User: What surface does this nanobody cover on its target, a DRBM domain-containing protein from Suillus?

Target: MSGDNHPRMRLNNEFQRIYGSSAPNHVRWEVYSEGPPNASTWHATIFVDDQNYSYASAPTRGAARDAAAQQACERLRRDGSTGSN

Starting nanobody: QVQLQESGGGLVMTGGSLRLSCAVSGRTSTIRIVAWFRQAPGKEREFVSGMNLFIGITYSADSVKDRFTISRDKTKNTVYLQMNSLKPEDTAVYYCAAPTRVRSLRSVKPEDFDYWGQGTQVTVSS

The predicted pose of the binder on its target:
């Protein structure tokens, strides 16, 4: 595990910068799996203020969450503002 | 210390399009949300569409969500409302507004907004 490539930590840091201590009230994860244990597909969705913000799937829970977080970080860079005071 | 100025209103035929602009000036770095409201004669102001400028999330009222799109130009401090497939019931004065304390678009009421533009008239004729 690399801190430089830890998209969940990066995303958490961005939401803390944006929402401060209230960040948990704005961000919700939905994570579940489908299929048999040896062929599971994991699904991870991030909601921000009740809107679907990002989604990914992967063979493991951790990979699905990381991919969804990476997509959320990319959306923040593309659509959001980094110049907030 | 924040000023909002709408432009782009006018007369348009049913089915037509208009793009409204909301220029934001002053201490703009503190503005987290910009929203459009509208008020028809004899009606209360109602929420149309809003944008959280920090995360890029938008909300639109159900009556317009398939026809109106909110966007912004970061380099110009300007928020736009693209209005397509206009109907006579869209006739109203359109206002852009920004709050000081609200950080979320989950519940949007006019009384939560502290800065308002002067409004721009949109008239949709048959």
């Amino acid at each position: 595990m690399s801190g430089d490539n830890h998209p969940r930590m990066r995303l958490n840091n961005e939401f803390q910068r944006i929402y401060g201590s209230s960040a948990p009230n704005h961000v919700r994860w939905e994570v579940y799996s489908e299929g048999p244990p040896n062929a599971s597909t994991w699904h991870a969705t991030i909601f921000v203020d009740d809107q679907n913000y990002s989604y990914a799937s992967a063979p493991t829970r951790g990979a699905a969450r990381d991919a969804a977080a990476q997509q959320a970080c990319e959306r923040l860079r593309r659509d959001g503002s980094t110049g907030s005071n | 210390q924040v000023q909002l100025q709408e432009s782009g209103g006018g007369l348009v035929m049913t089915g037509g399009s208009l793009r409204l602009s909301c220029a934001v000036s002053g201490r703009t770095s503190t503005i987290r949300i910009v929203a459009w409201f509208r008020q028809a004669p004899g009606k209360e102001r109602e929420f149309v569409s809003g944008m959280n400028l920090f995360i890029g999330i938008t909300y639109s009222a159900d009556s317009v969500k398939d026809r109106f799109t909110i966007s912004r130009d970061k380099t110009k401090n300007t928020v736009y409302l693209q209005m397509n497939s206009l109907k006579p019931e869209d006739t109203a004065v359109y206002y852009c507004a920004a709050p000081t304390r609200v950080r979320s678009l989950r519940s949007v009421k006019p009384e939560d907004f502290d800065y308002w533009g002067q409004g721009t008239q949109v008239t949709v004729s048959s």

Advisor: It covers helix faces around the target's I18, Y19 and L76, strand residues V48, Q51 and Y53, and loops around D49 and S81. Numbering is sequential along each chain, not an antibody scheme. All structures and binding outcomes here are computed, not measured.

User: Does I57N/S104Y improve binding? The binder's I57 in CDR2 packs against the target's V48, Q51 and Y53, and its S104 in CDR3 hydrogen-bonds to the target's D49.

Advisor: No, predicted binding is worse, and no reliable pose emerges. Polar asparagine may suit that largely hydrophobic patch poorly, though tyrosine could share the blame.

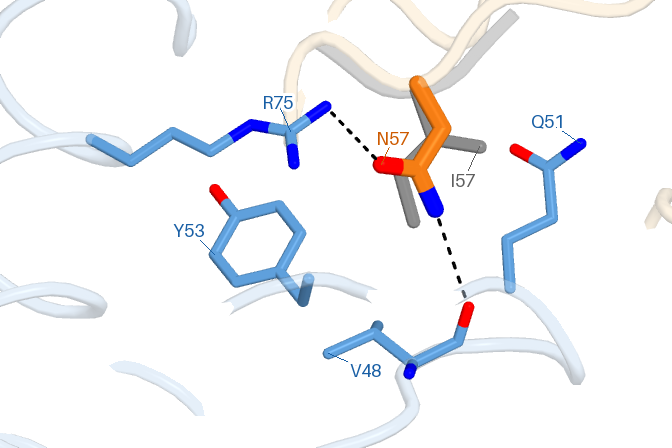
I57N beside the target's V48, Q51 and Y53, with the old side chain gray, the new one orange and target residues blue. Dashes in these pictures mark polar contacts in a single prediction; some don't hold up in repeat predictions, and the text doesn't count them.

User: Keep or toss V102I? This CDR3 valine has no consistent target contact.

Advisor: Either; predicted binding is about the same, so valine stays. Isoleucine also finds no lasting partner, although the binder's F54 now rests against the target's S81.

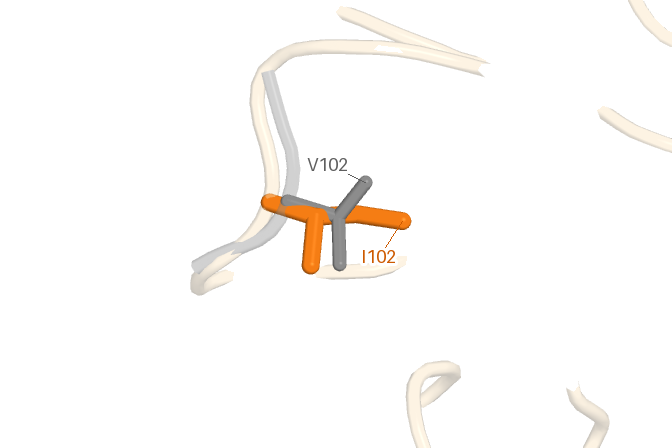
V102I, with no target residue close enough to draw.

User: Verdict on F54W/S104A? F54 in CDR2 packs against the target's I18 and shares a backbone hydrogen bond with its S81; S104 bonds to its D49.

Advisor: Predicted neutral, and not adopted. Tryptophan preserves both contacts. Alanine loses the D49 bond, and the binder's R106 loses its D49 salt bridge and its bond to the target's N25, suggesting these are dispensable here.

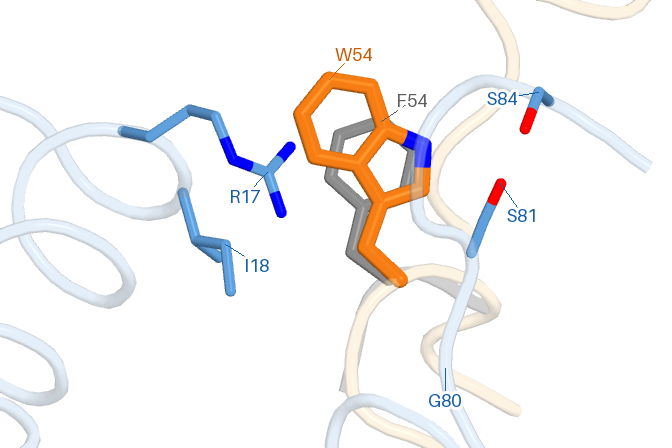
F54W near the target's I18 and S81.

User: What is expected of S29G/R32Y in CDR1? S29 grazes the target's S84, and R32 hydrogen-bonds to the backbone of its I18.

Advisor: Little effect on predicted binding, so the starting design stands. The pose is too uncertain to show whether anything replaces arginine's bond.

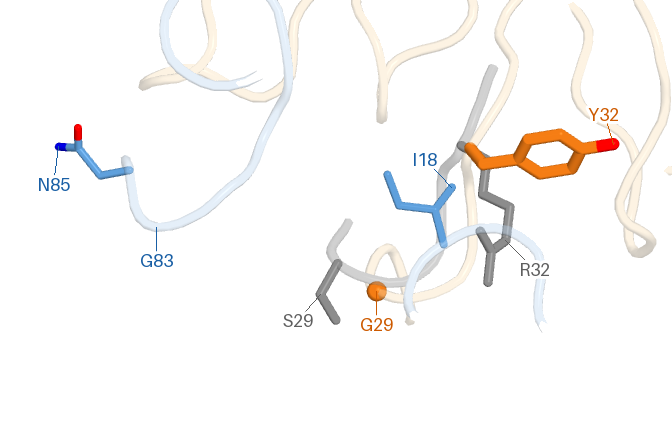
S29G/R32Y near the target's I18, G83 and N85.

User: Does G56E/S104T help? G56 in CDR2 brushes the target's R75, D79 and G80, while S104 bonds to its D49.

Advisor: No, modelled binding weakens, with no dependable pose. Glutamate might crowd a space that suits glycine, or repel D79, but threonine's effect cannot be separated.

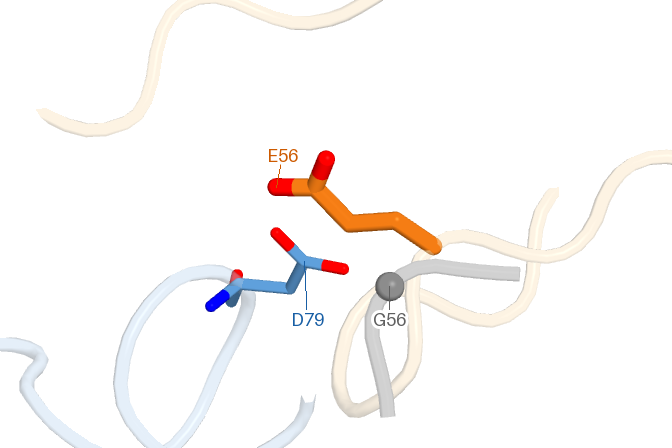
G56E beside the target's D79.

User: S29G/Y59E: keep or toss? S29 skims the target's S84; Y59 in CDR2 packs against its Q51 and bonds to its D49 backbone.

Advisor: Either; predicted binding hardly moves, so neither is kept. Glycine makes no stable contact, and glutamate hydrogen-bonds to Q51, perhaps offsetting tyrosine's lost contacts.

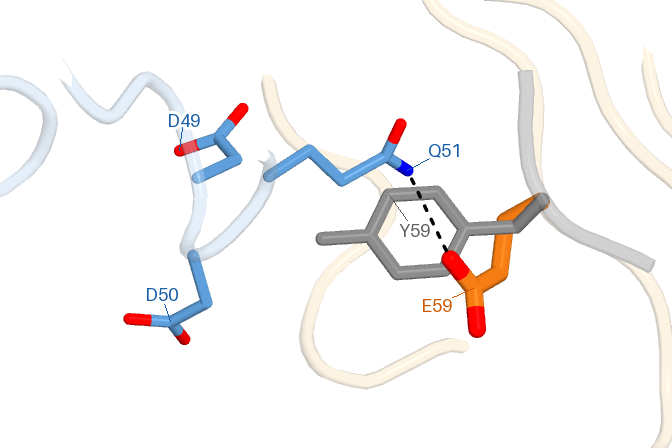
Y59E near the target's D49, D50 and Q51.

User: Verdict on R103F? This CDR3 arginine only brushes the target's I18, Y19 and D49.

Advisor: Neutral in the prediction, and set aside. Phenylalanine merely grazes D49, so its ring apparently adds little. The binder's R106 gains packing with the target's D50, while framework residue R72 loses its bond to the target's D79.

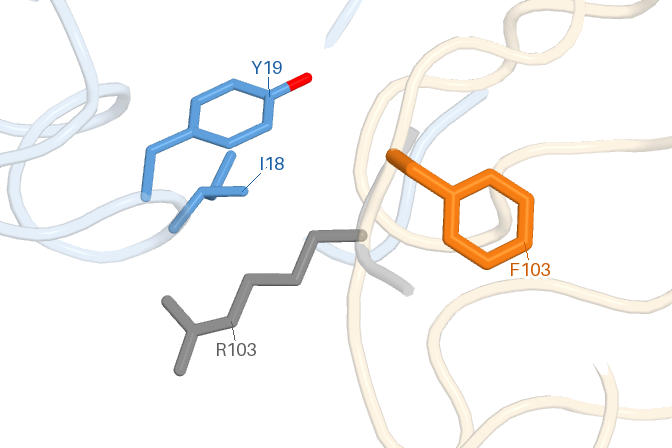
R103F near the target's I18 and Y19.

User: What should R32G/I55S/S104K do? R32 bonds to the target's I18 and S104 to its D49. I55 in CDR2 packs against the target's I18, Y19 and L76, and its backbone bonds to the target's Y53.

Advisor: Binding is expected to diminish, and no pose is trustworthy. Serine would leave a hydrophobic pocket underfilled, a plausible cause among three simultaneous substitutions.

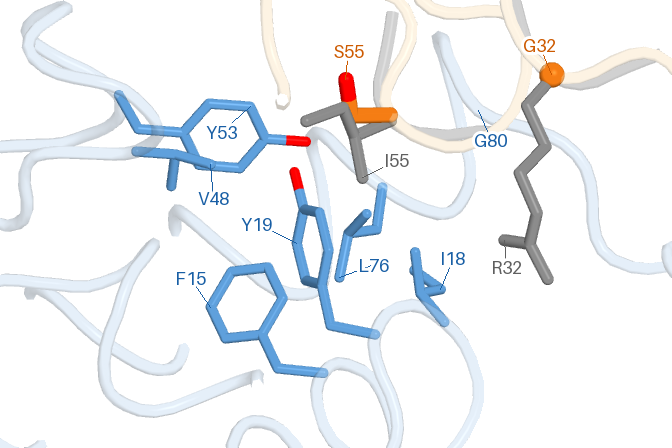
I55S/R32G laid onto the earlier design's pose, near the target's I18, Y19, Y53 and L76.

User: Does I55V/R103T improve binding? I55 occupies that pocket, and R103 lightly touches the target's I18, Y19 and D49.

Advisor: Yes, predicted binding rises, making this the best design so far. Valine retains isoleucine's contacts and adds packing against the target's Y53. Threonine has no regular partner, and the binder's R106 loses its bond to the target's N25. The smaller hydrophobic residue may seat better, though either substitution could be responsible.

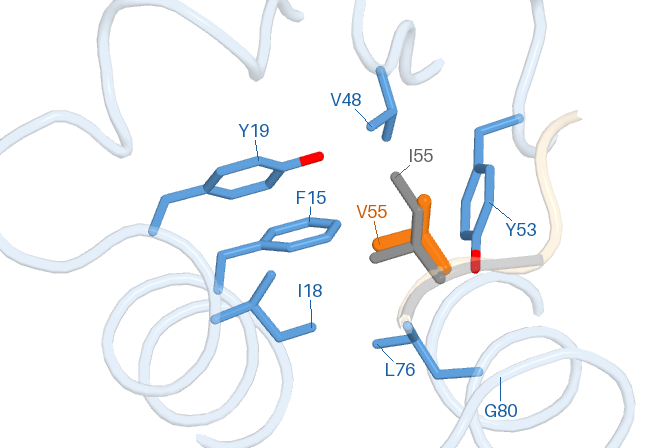
I55V among the target's I18, Y19, Y53 and L76.

User: Keep or toss L53F/F54R/G56T? In CDR2, L53 and F54 both make backbone bonds with the target's S81, and F54 packs against its I18 and S81. G56 brushes its R75, D79 and G80.

Advisor: Toss; modelled binding worsens and the binder's placement is uncertain. Together these substitutions may distort the loop, with threonine perhaps too bulky for glycine's place.

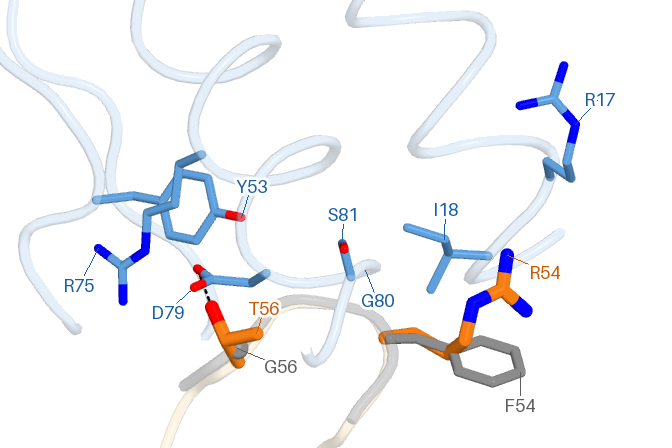
F54R/G56T near the target's I18, R75, D79 and S81.

User: Verdict on S104D? The serine now only grazes the target's D49.

Advisor: Predicted beneficial, so it joins the best design so far. Aspartate sits near D49, where like charges should repel; the contacts do not explain the gain.

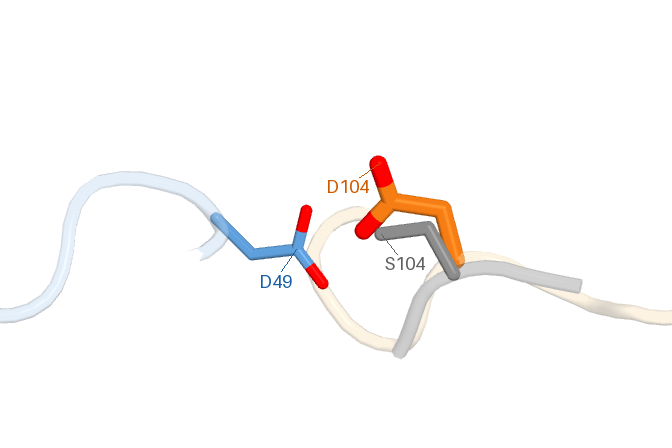
S104D beside the target's D49.

User: What is the expected effect of I57M/R106K? I57 packs against the target's V48, D49 and Y53. R106 in CDR3 packs and forms salt bridges with its D49 and D50.

Advisor: A large drop in predicted binding. Methionine touches the target's V48, Q51 and Y53. Lysine still packs against D49 but bridges only to D50, and the binder's Y59 loses its D49 bond. Arginine's broad charged group may span both acids better, or rigid isoleucine may fit better than flexible methionine.

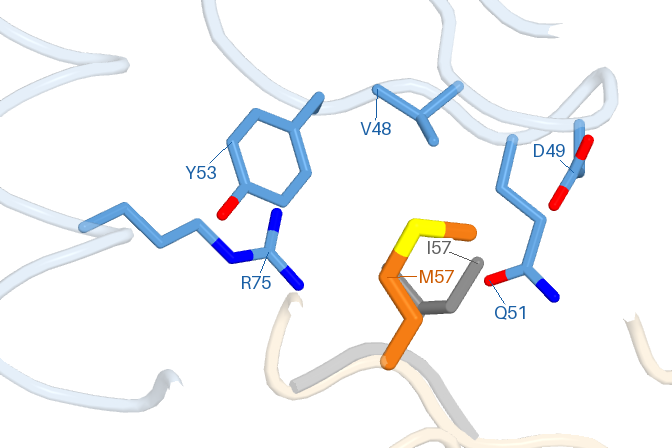
I57M near the target's V48, Q51 and Y53.

User: Does G56Y/R106W bind better? G56 lies lightly against the target's R75, D79 and G80, and R106 bridges to its D49 and D50.

Advisor: No, predicted binding is far worse, without a credible pose. Tryptophan cannot form salt bridges, and tyrosine may not fit glycine's space; either could account for it.

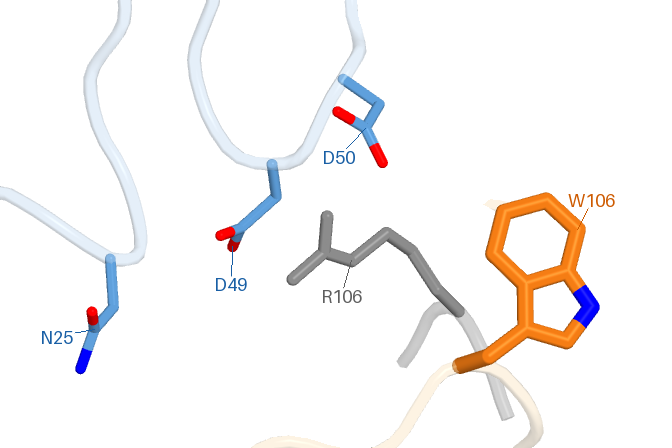
R106W laid onto the earlier design's pose, near the target's N25, D49 and D50.

User: T58S/Y59Q: keep or toss? The backbone of T58 in CDR2 bonds to the target's Q51; Y59 packs against Q51 and bonds to the target's D49 backbone.

Advisor: Keep; predicted binding improves, and both enter the best design so far. Serine preserves the backbone bond, while glutamine trades tyrosine's contacts for a hydrogen bond to Q51. Glutamate bonded there too without a gain, so glutamine's neutrality or the smaller serine may matter.

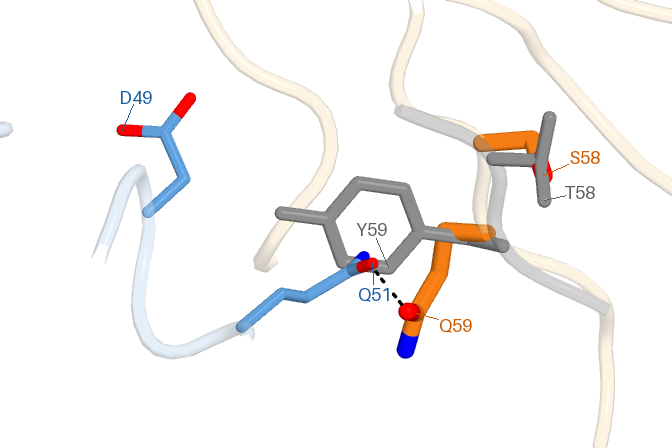
Y59Q/T58S near the target's D49 and Q51.

User: Verdict on P99S? This CDR3 proline makes no lasting target contact.

Advisor: Predicted neutral, so it is not taken up. Serine makes none either. The binder's T103 gains packing against the target's Y19, but its Q59, D104 and R106 lose contacts with the target's Q51, D49 and N25, respectively. These shifts may cancel.

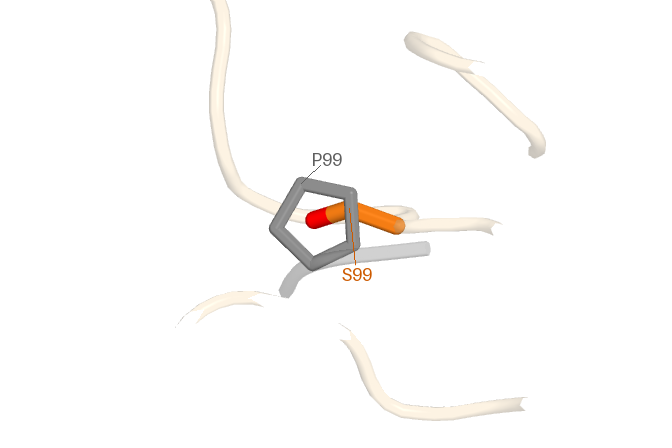
P99S, with no target residue near enough to draw.

User: What is expected of I31T/F54D/P99S? I31 in CDR1 and P99 lack consistent contacts. F54 packs against the target's I18 and S81, with a backbone bond to S81.

Advisor: Binding is expected to strengthen, and all three carry forward. Aspartate retains the I18 packing and backbone bond and adds a hydrogen bond to S81; the other two make no stable contact. The binder's T103 again meets the target's Y19, while its Q59, D104 and R106 each lose a contact. Since P99S alone is neutral, the new S81 bond is a plausible cause, but I31T may contribute.

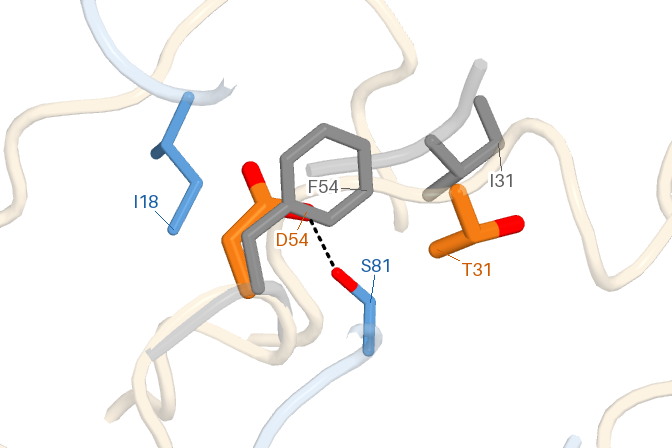
F54D/I31T near the target's I18 and S81.

User: Does L53R/D54E improve binding? Both binder residues make backbone bonds with the target's S81, and D54 adds another S81 bond and packs against the target's I18.

Advisor: No, modelled binding falls. Arginine keeps the backbone bond and adds another to S81, but glutamate retains only the I18 packing. Its extra length may spoil aspartate's bonding geometry, though arginine could also be at fault.

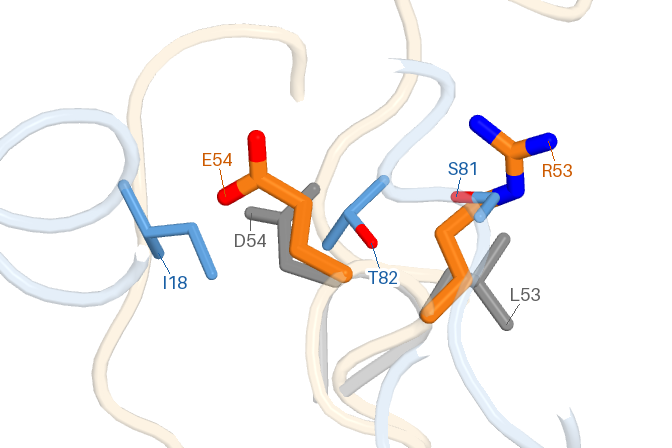
D54E/L53R near the target's I18, S81 and T82.

User: Which design is best overall?

Advisor: The one carrying I31T/F54D/I55V/T58S/Y59Q/P99S/R103T/S104D. It is predicted to bind far better than the start, with a moderately confident interface.

Final nanobody: QVQLQESGGGLVMTGGSLRLSCAVSGRTSTTRIVAWFRQAPGKEREFVSGMNLDVGISQSADSVKDRFTISRDKTKNTVYLQMNSLKPEDTAVYYCAASTRVTDLRSVKPEDFDYWGQGTQVTVSS

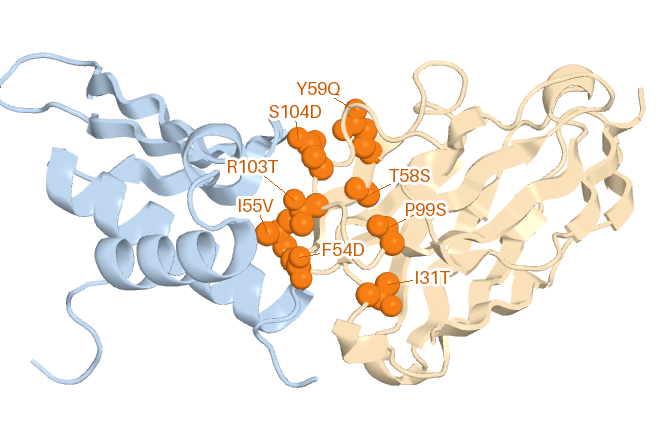
The final complex, with the target pale blue, the binder pale orange and side chains differing from the start as orange spheres.

User: What does this target want from a binder?

Advisor: The predictions favor an interface centered on CDR2, with compact hydrophobic side chains: binder V55 against the target's I18, Y19, Y53 and L76, and binder I57 against its V48 and Y53. Around these, binder L53 and D54 hydrogen-bond to the target's S81, and binder S58 to its Q51, with glutamine favored at binder position 59. The binder's R32, R72 and K74 add bonds to the target's backbone.

In CDR3, the predictions favor R106 facing the target's acidic D49 and D50, and D104 despite the nearby like charge. They argue against enlarging the binder's G56, making its positions 55 or 57 polar, lengthening D54 to glutamate, or replacing R106, although each warning rests on variants with several substitutions.